Scientist: The target is a PIN domain protein from Betaproteobacteria: MAEVPDTTEALVLDTNIALDLFVFEDPATESLRAALAGGQWIATTAMREELVRVLAYPQIARRLTAQTRPAQAVLDAFDRCTRLVAEAPKAAYTCKDPDDQKFIDLAAAHRATLVSKDDAVLCMAKRLARVGVHVCREWSPSHVD

The starting minibinder is: QFEEFMEEFREEWRELREQARRGEHRLYLKFMRRAAREMAEEYEEHRRRRRRRRRRFSRRRLRELEEIVANFPNFETEEDFMAAIEDFFRSQ

Predicted complex (target, then binder):
């Protein structure tokens, strides 16, 4: 199946990276923000639902309260920055953390870059490259080949 | 201060146990492990602020902390959990 356009790299971000962007405002995500404007970030409904649950966790909710920011504002930002796509079939490789499998499946289906700091994902980098997924801890637009 | 830092871990332990009582702790634990790692990095940065050099916890050391948190069911009491956390930080 031929994919067009060939110049736009799809990005899949796990929930921790979404938190780095919108809750913790981690400086390491500064370069990733350019990709958000370009529509490169794809997500499924299941990933959004995980974000909804995580935003209610006390350690996250305390951070949001200290910032005077409701969880809905984070969800609104997520919705503005993502393209919602269909769930992907299970990829060839299984993650030890079942909660991360959906990110791997989507990245494989779209031959995307998967951004994650989770060792359960990072340890799979060579295997995932075989199915077209580039796994990285930090993303930089100038460093993508 | 160290005591205030340890109190944050105590509060996270209590919430982790409440999540476990409801059978909802798997996903919570994933983000608690992240939170523990970030708290350790913040503590190390705060503690070393007055020195010419900074020493960050290695990735291996941070994984050791995550293991303590992941093994929370093996601690019988809050005090046992807190002692393991304290030992991690004092062994630096």
């Amino acid at each position: 199946m031929a994919e067009v356009p060939d110049t736009t790299e799809a990005l899949v971000l796990d929930t921790n990276i979404a938190l780095d962007l919108f809750v913790f405002e981690d400086p390491a995500t500064e370069s990733l923000r350019a990709a958000l404007a370009g529509g490169q970030w794809i997500a499924t409904t299941a990933m959004r639902e995980e974000l909804v649950r995580v935003l209610a966790y006390p350690q996250i909710a305390r951070r949001l309260t200290a910032q005077t920011r409701p969880a809905q504002a984070v969800l609104d930002a997520f919705d503005r920055c993502t393209r919602l796509v269909a769930e992907a079939p299970k990829a060839a490789y299984t993650c030890k953390d079942p909660d991360d499998q959906k990110f791997i499946d989507l990245a494989a289906a779209h031959r995307a870059t998967l951004v994650s700091k989770d060792d359960a994902v990072l340890c799979m980098a060579k295997r995932l490259a075989r199915v077209g997924v580039h796994v990285c801890r930090e993303w930089s637009p100038s460093h993508v080949d | 201060q160290f005591e205030e830092f340890m109190e944050e871990f105590r509060e996270e332990w209590r919430e982790l146990r409440e999540q476990a009582r409801r059978g909802e702790h798997r996903l919570y634990l994933k983000f608690m492990r992240r939170a523990a790692r970030e708290m350790a990095e913040e503590y190390e940065e705060h503690r070393r602020r007055r020195r010419r050099r900074r020493r960050r916890f290695s990735r291996r050391r941070l994984r050791e902390l995550e293991e303590i948190v992941a093994n929370f069911p093996n601690f019988e009491t809050e005090e046992d959990f807190m002692a393991a956390i304290e030992d991690f930080f004092r062994s630096q």

How does it sit?

Colleague: All structures and binding outcomes here are computed predictions, not experimental findings. The binder mainly uses its second helix. Its R26 and K30 form salt bridges with a target acidic patch, D97, D99 and D100, while its R34 pairs with target D20. Binder L27, Y28 and F31 gather around target Y57, and the first helix reaches target P58, Q59 and R62.

Scientist: Are the binder mutations Y28R, K30S and R34K likely to make it stickier?

Colleague: No, it is predicted to be far less sticky. These second-helix mutations remove a ring lying against target Y57, the charge pairing with D97 and D100, and an arginine bonding to N16 and D20. No reliable pose emerges, and any of them could be responsible.

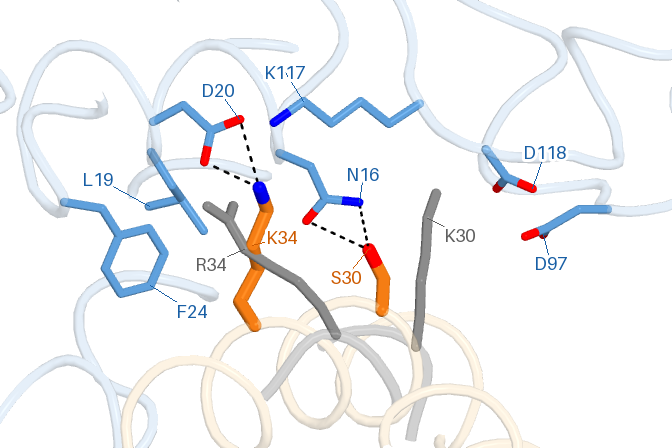
Binder R34K and K30S near target N16, D20 and D97, with old side chains gray, new ones orange and target residues blue. Throughout, dashed lines are the polar contacts of just the one model drawn; the description keeps to bonds found in a majority of the models.

Scientist: Do L27R, F31H and R59E weaken or strengthen the grip?

Colleague: They weaken the predicted grip. Binder L27 and F31 originally cover target V54 and Y57, while R59, in the third helix, has no lasting partner. More polar side chains might cover that surface less well, but the variant's placement is too uncertain to tell.

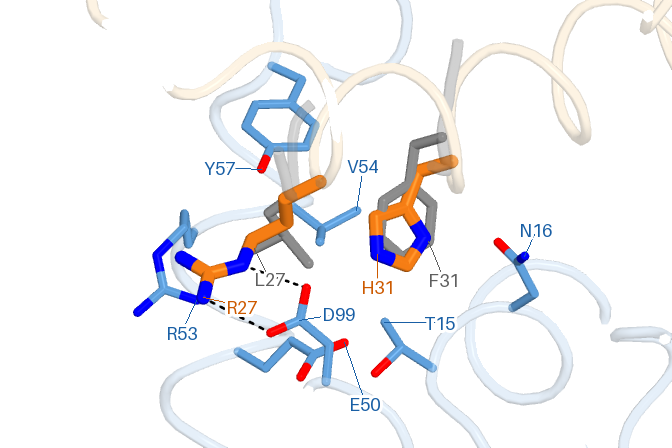
Binder F31H and L27R with target N16, V54, Y57 and D99.

Scientist: How is binding affected by E15I, Y28E and R59W?

Colleague: Very negatively, the predictions say. Binder E15 starts against target P58, and binder Y28 rests on target Y57 while hydrogen bonding to Q59. Glutamate cannot replace a broad aromatic face, which may matter, though there is no dependable new pose to check.

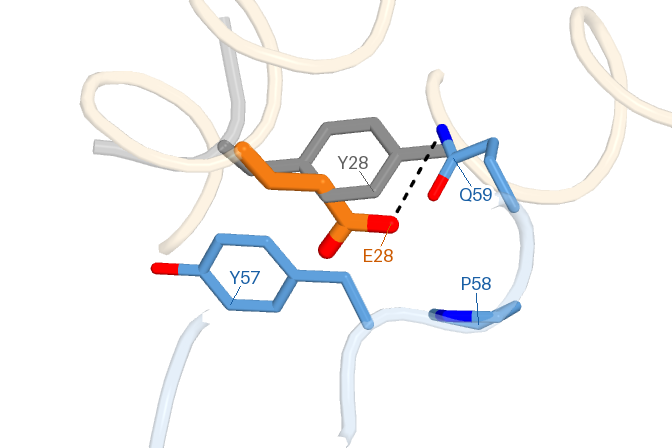
Binder Y28E with target Y57, P58 and Q59.

Scientist: Is the binder improved by R34I, A35V and E38I?

Colleague: It appears not; predicted binding worsens. This part of the second helix faces target F24 and Q59. Isoleucine at 34 cannot reproduce arginine's bonds to target N16 and D20, a plausible cost, although the new contacts are unresolved.

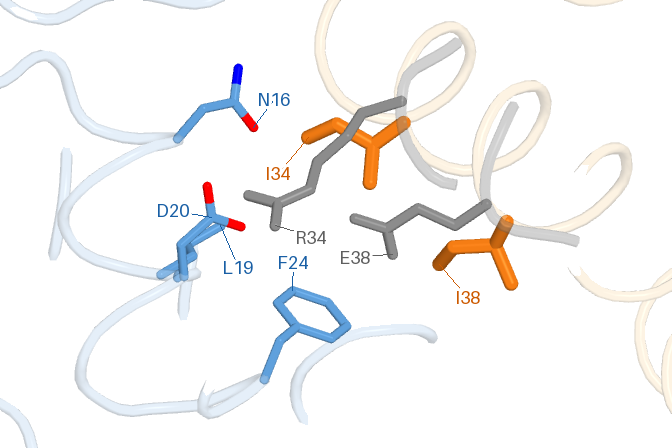
Binder R34I and E38I, laid onto the earlier design's pose, with target N16, D20 and F24.

Scientist: Are K30A, F31L and E38Y likely to make it stickier?

Colleague: No, it is expected to be much less sticky. Alanine drops the charge facing target D97 and D100, and leucine replaces a ring nestled among target T15, N16, L19, V54 and Y57. Without a trustworthy pose, I cannot say what the tyrosine does.

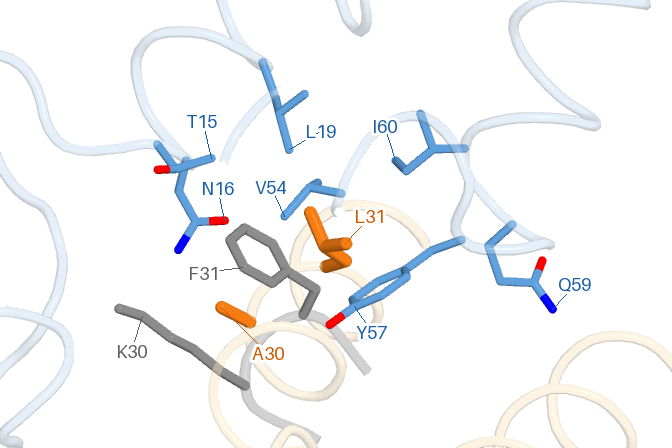
Binder F31L and K30A with target T15, L19, V54 and Y57.

Scientist: Do L27Q, K30N and R59M weaken or strengthen its hold?

Colleague: They greatly weaken the modelled hold. Neutral amides replace the leucine against target V54 and the lysine at the acidic patch. The pose is uncertain, but every round replacing binder K30 so far fares badly, suggesting that its charge matters.

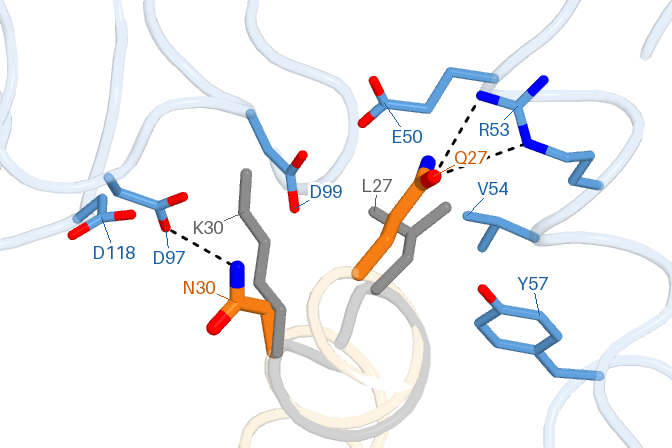
Binder L27Q and K30N with target V54, Y57, D97 and D99.

Scientist: How is binding affected by R26Y, L27N and K30F?

Colleague: Predicted binding falls sharply. Both positive side chains serving target D97, D99 and D100 become aromatic, and the leucine between them becomes polar. No clear placement emerges, but uncharged rings are probably poor partners for clustered carboxylates.

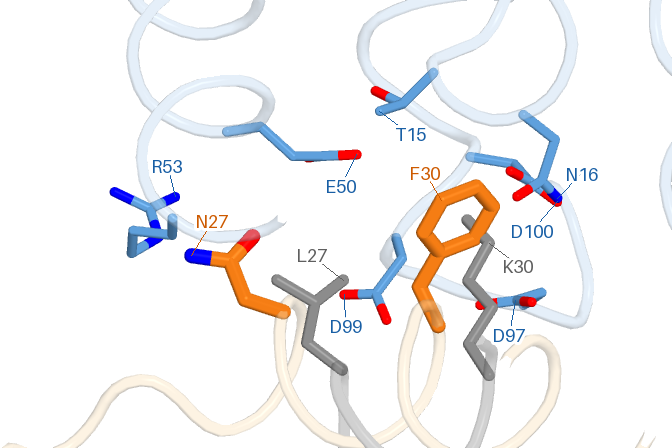
Binder L27N and K30F with target E50, D97, D99 and D100.

Scientist: Is the binder, still the starting sequence, improved by F5V, E15A and A35L?

Colleague: It appears so; predicted binding improves, and this becomes the working design. Binder A35 meets only target Q59, whereas leucine also reaches F24 and R63, plausibly filling spare room. In the first helix, V5 makes no regular contact and A15 just brushes target Q59. Binder E8 and E42 gain salt bridges to target R62 and R63 respectively, while binder E12 loses its bridge and L27 loses some packing. No single mutation can take the credit.

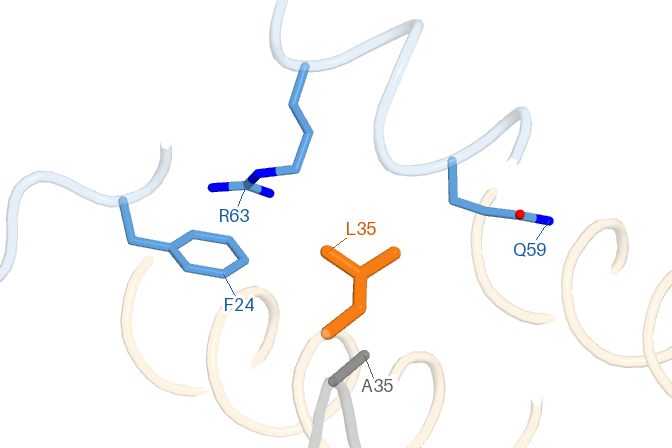
Binder A35L with target F24, Q59 and R63.

Scientist: Are E12D, R26M and F31Y likely to make that working design stickier?

Colleague: No, it is predicted to be less sticky. Binder D12 gains a hydrogen bond to target Q59, and Y31 keeps the ring's packing while bonding to target E50. But M26 gives up the salt bridges to target D97 and D99, and binder L35 loses target R63. Those losses may outweigh the new bonds.

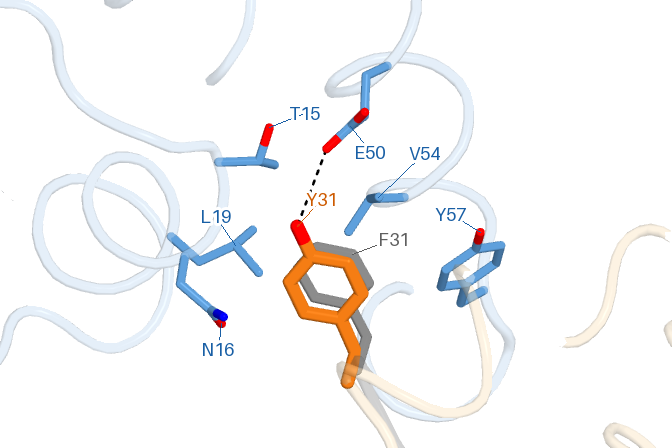
Binder F31Y with target L19, E50, V54 and Y57.

Scientist: Do E11K, R34K and E42K weaken or strengthen the grip?

Colleague: They weaken it severely in the predictions. Binder E11 and E42 pair with target R62 and R63, so lysines there could turn attraction into repulsion. K34 keeps its charge but lacks arginine's broad hydrogen-bonding tip. The variant has no reliable pose to confirm either idea.

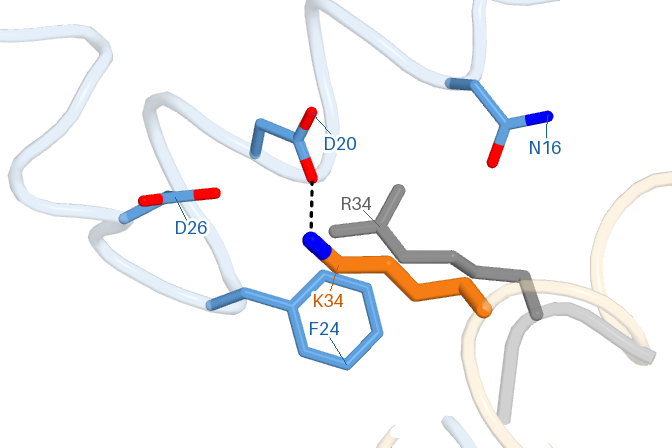
Binder R34K with target N16, D20, F24 and D26.

Scientist: How is binding affected by E12M, L27R and F89Y?

Colleague: Very positively, as computed, and all three enter the working design. Binder L27 only lies against target E50 and D99, whereas arginine forms a salt bridge with D99, despite nearby target R53. That suggests the acidic patch welcomes another positive charge. Binder R34 also gains a bridge to target D26. At binder position 12, methionine grazes target Q59 as glutamate does, and Y89, in the fourth helix, has no steady partner. L27R also appears in an earlier losing round, so its accompanying mutations or background evidently matter.

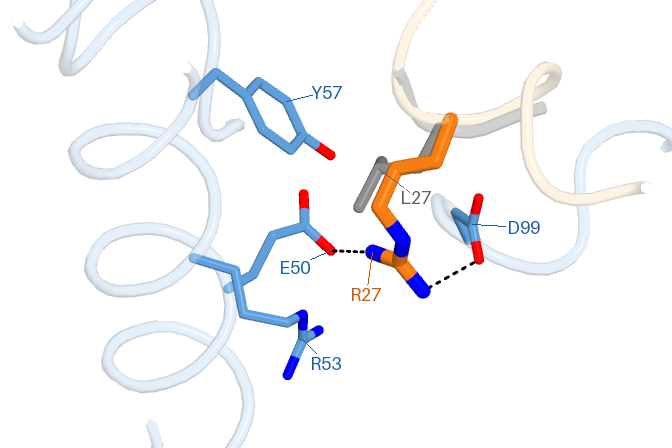
Binder L27R with target E50, R53, Y57 and D99.

Scientist: Is this binder improved by E8L, E11Q and R59G?

Colleague: It appears not; modelled binding worsens. Both first-helix glutamates surrender salt bridges to target R62. Leucine packs against that arginine and glutamine hydrogen bonds to it, apparently poorer substitutes. Glycine may also loosen the third helix, where binder R63 loses its bridge to target D119.

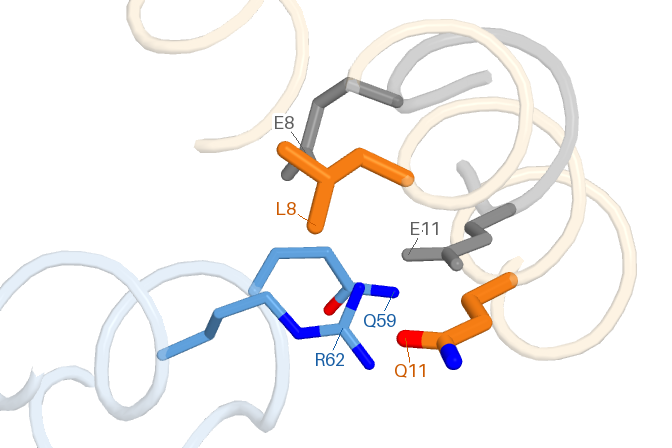
Binder E11Q and E8L with target Q59 and R62.

Scientist: Are F31L, R34Q and R63Y likely to make it stickier?

Colleague: No, it is expected to be less sticky. Binder L31 retains target V54 and Y57 but no longer reaches T15, N16 or L19. Binder Q34 hydrogen bonds to target N16 and D20 without arginine's salt bridges, and binder Y63 trades the bridge to target D119 for a hydrogen bond to R137. Binder R26 loses its bridges too, so the cost probably combines lost packing and charge pairing.

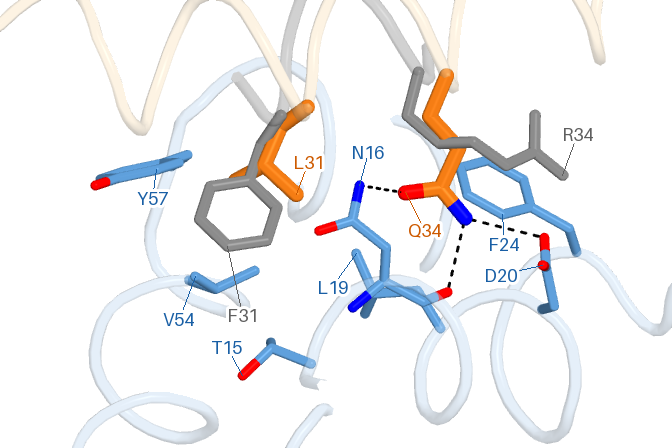
Binder F31L and R34Q with target N16, D20, V54 and Y57.

Scientist: Do E38V and R47Q weaken or strengthen the grip?

Colleague: They strengthen the predicted grip, and both second-helix mutations join the working design. Valine rests on target F24 as glutamate does, but a nonpolar side chain may suit that ring better, especially with target D20 and D26 nearby. Binder R27 also gains packing against target D99. Position 47 has no lasting contact either way, though an indirect contribution remains possible.

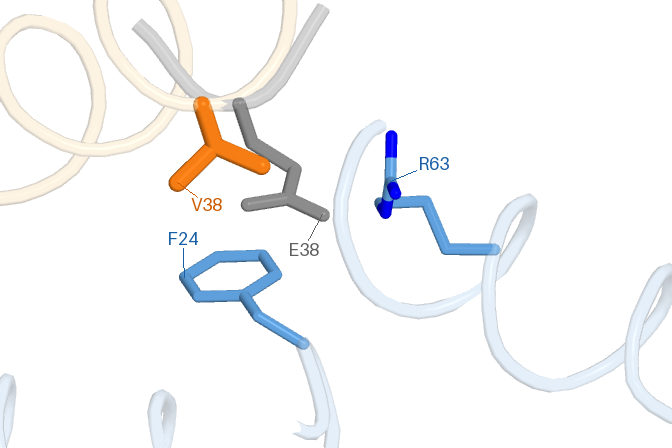
Binder E38V with target F24 and R63.

Scientist: How is binding affected by A15E, F31H and R59E?

Colleague: It isn't, really; the prediction is about the same, so the working design stays. Binder H31 keeps target T15, V54 and Y57, losing L19 but hydrogen bonding to N16. Neither new glutamate finds a steady partner. A flat, polar ring seems tolerable here.

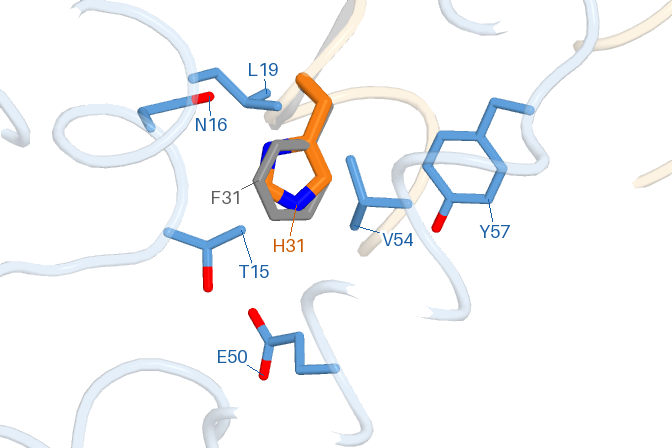
Binder F31H with target T15, N16, L19, V54 and Y57.

Scientist: Is the binder improved by F31E, R34E and L35Y?

Colleague: It appears not; computed binding worsens. Binder E31 packs less widely and sits near target E50, while binder E34 approaches target D20. Repulsion at both sites probably outweighs a new bridge from E34 to target K117. Binder Y35 keeps target F24 and Q59 and exchanges R63 for I60.

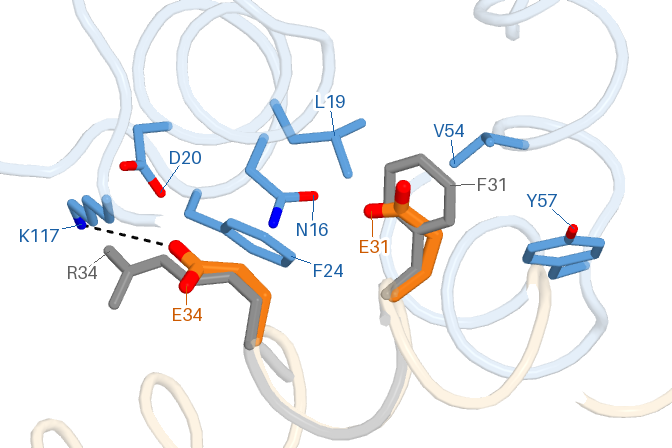
Binder F31E and R34E with target D20, V54, Y57 and K117.

Scientist: Are W13F, F31Y and R59E likely to make it stickier?

Colleague: No, predicted binding is essentially unchanged, and the working design stays. Binder Y31 again preserves the packing and bonds to target E50, binder E59 pairs with target R137, and first-helix position 13 still lacks a steady contact. The contacts do not explain why the added bonds bring no gain.

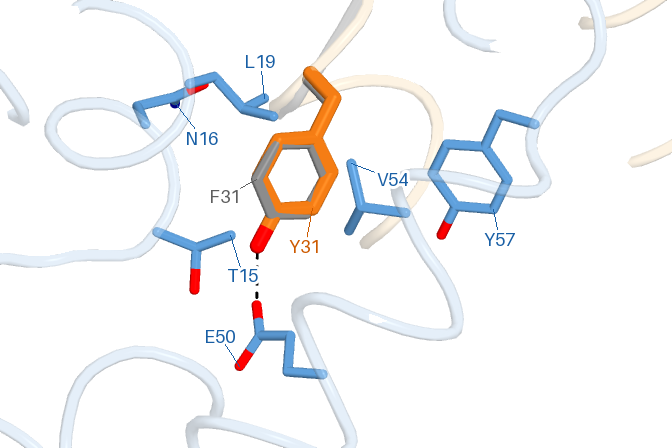
Binder F31Y with target T15, N16, E50 and Y57.

Scientist: Which design comes out best overall?

Colleague: The one carrying F5V, E12M, E15A, L27R, A35L, E38V, R47Q and F89Y. It is predicted to bind far better than the start, with a confidently modelled interface. Its sequence is: QFEEVMEEFREMWRALREQARRGEHRRYLKFMRRLARVMAEEYEEHQRRRRRRRRRFSRRRLRELEEIVANFPNFETEEDFMAAIEDFYRSQ

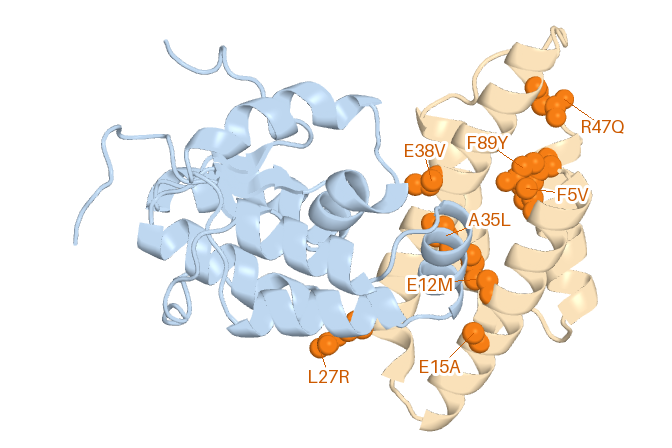
The whole final complex, with the target pale blue, the binder pale orange and side chains that differ from the start as orange spheres.

Scientist: What does this target want from a binder?

Colleague: The predictions favor a helix with a nonpolar center and matched charges around it, although the grouped mutations leave each position's role an inference. On the binder, positive R26, R27 and K30 suit the target's D97, D99 and D100 patch, arginine at 34 serves target D20 and D26, and binder R63 pairs with target D119. Binder glutamates at 8, 11 and 42 answer target R62 and R63.

In the center, the predictions favor tyrosine at binder 28 against target Y57 and Q59, and a flat ring at 31, where phenylalanine fits and tyrosine or histidine seems tolerated. Binder M32, L35 and V38 supply nonpolar cover across target Q59 and F24. They argue against removing the positive charges at binder 26, 30 and 34, replacing the rings at 28 and 31 with nonaromatic side chains, or neutralizing or reversing the glutamates that pair with the target's arginines.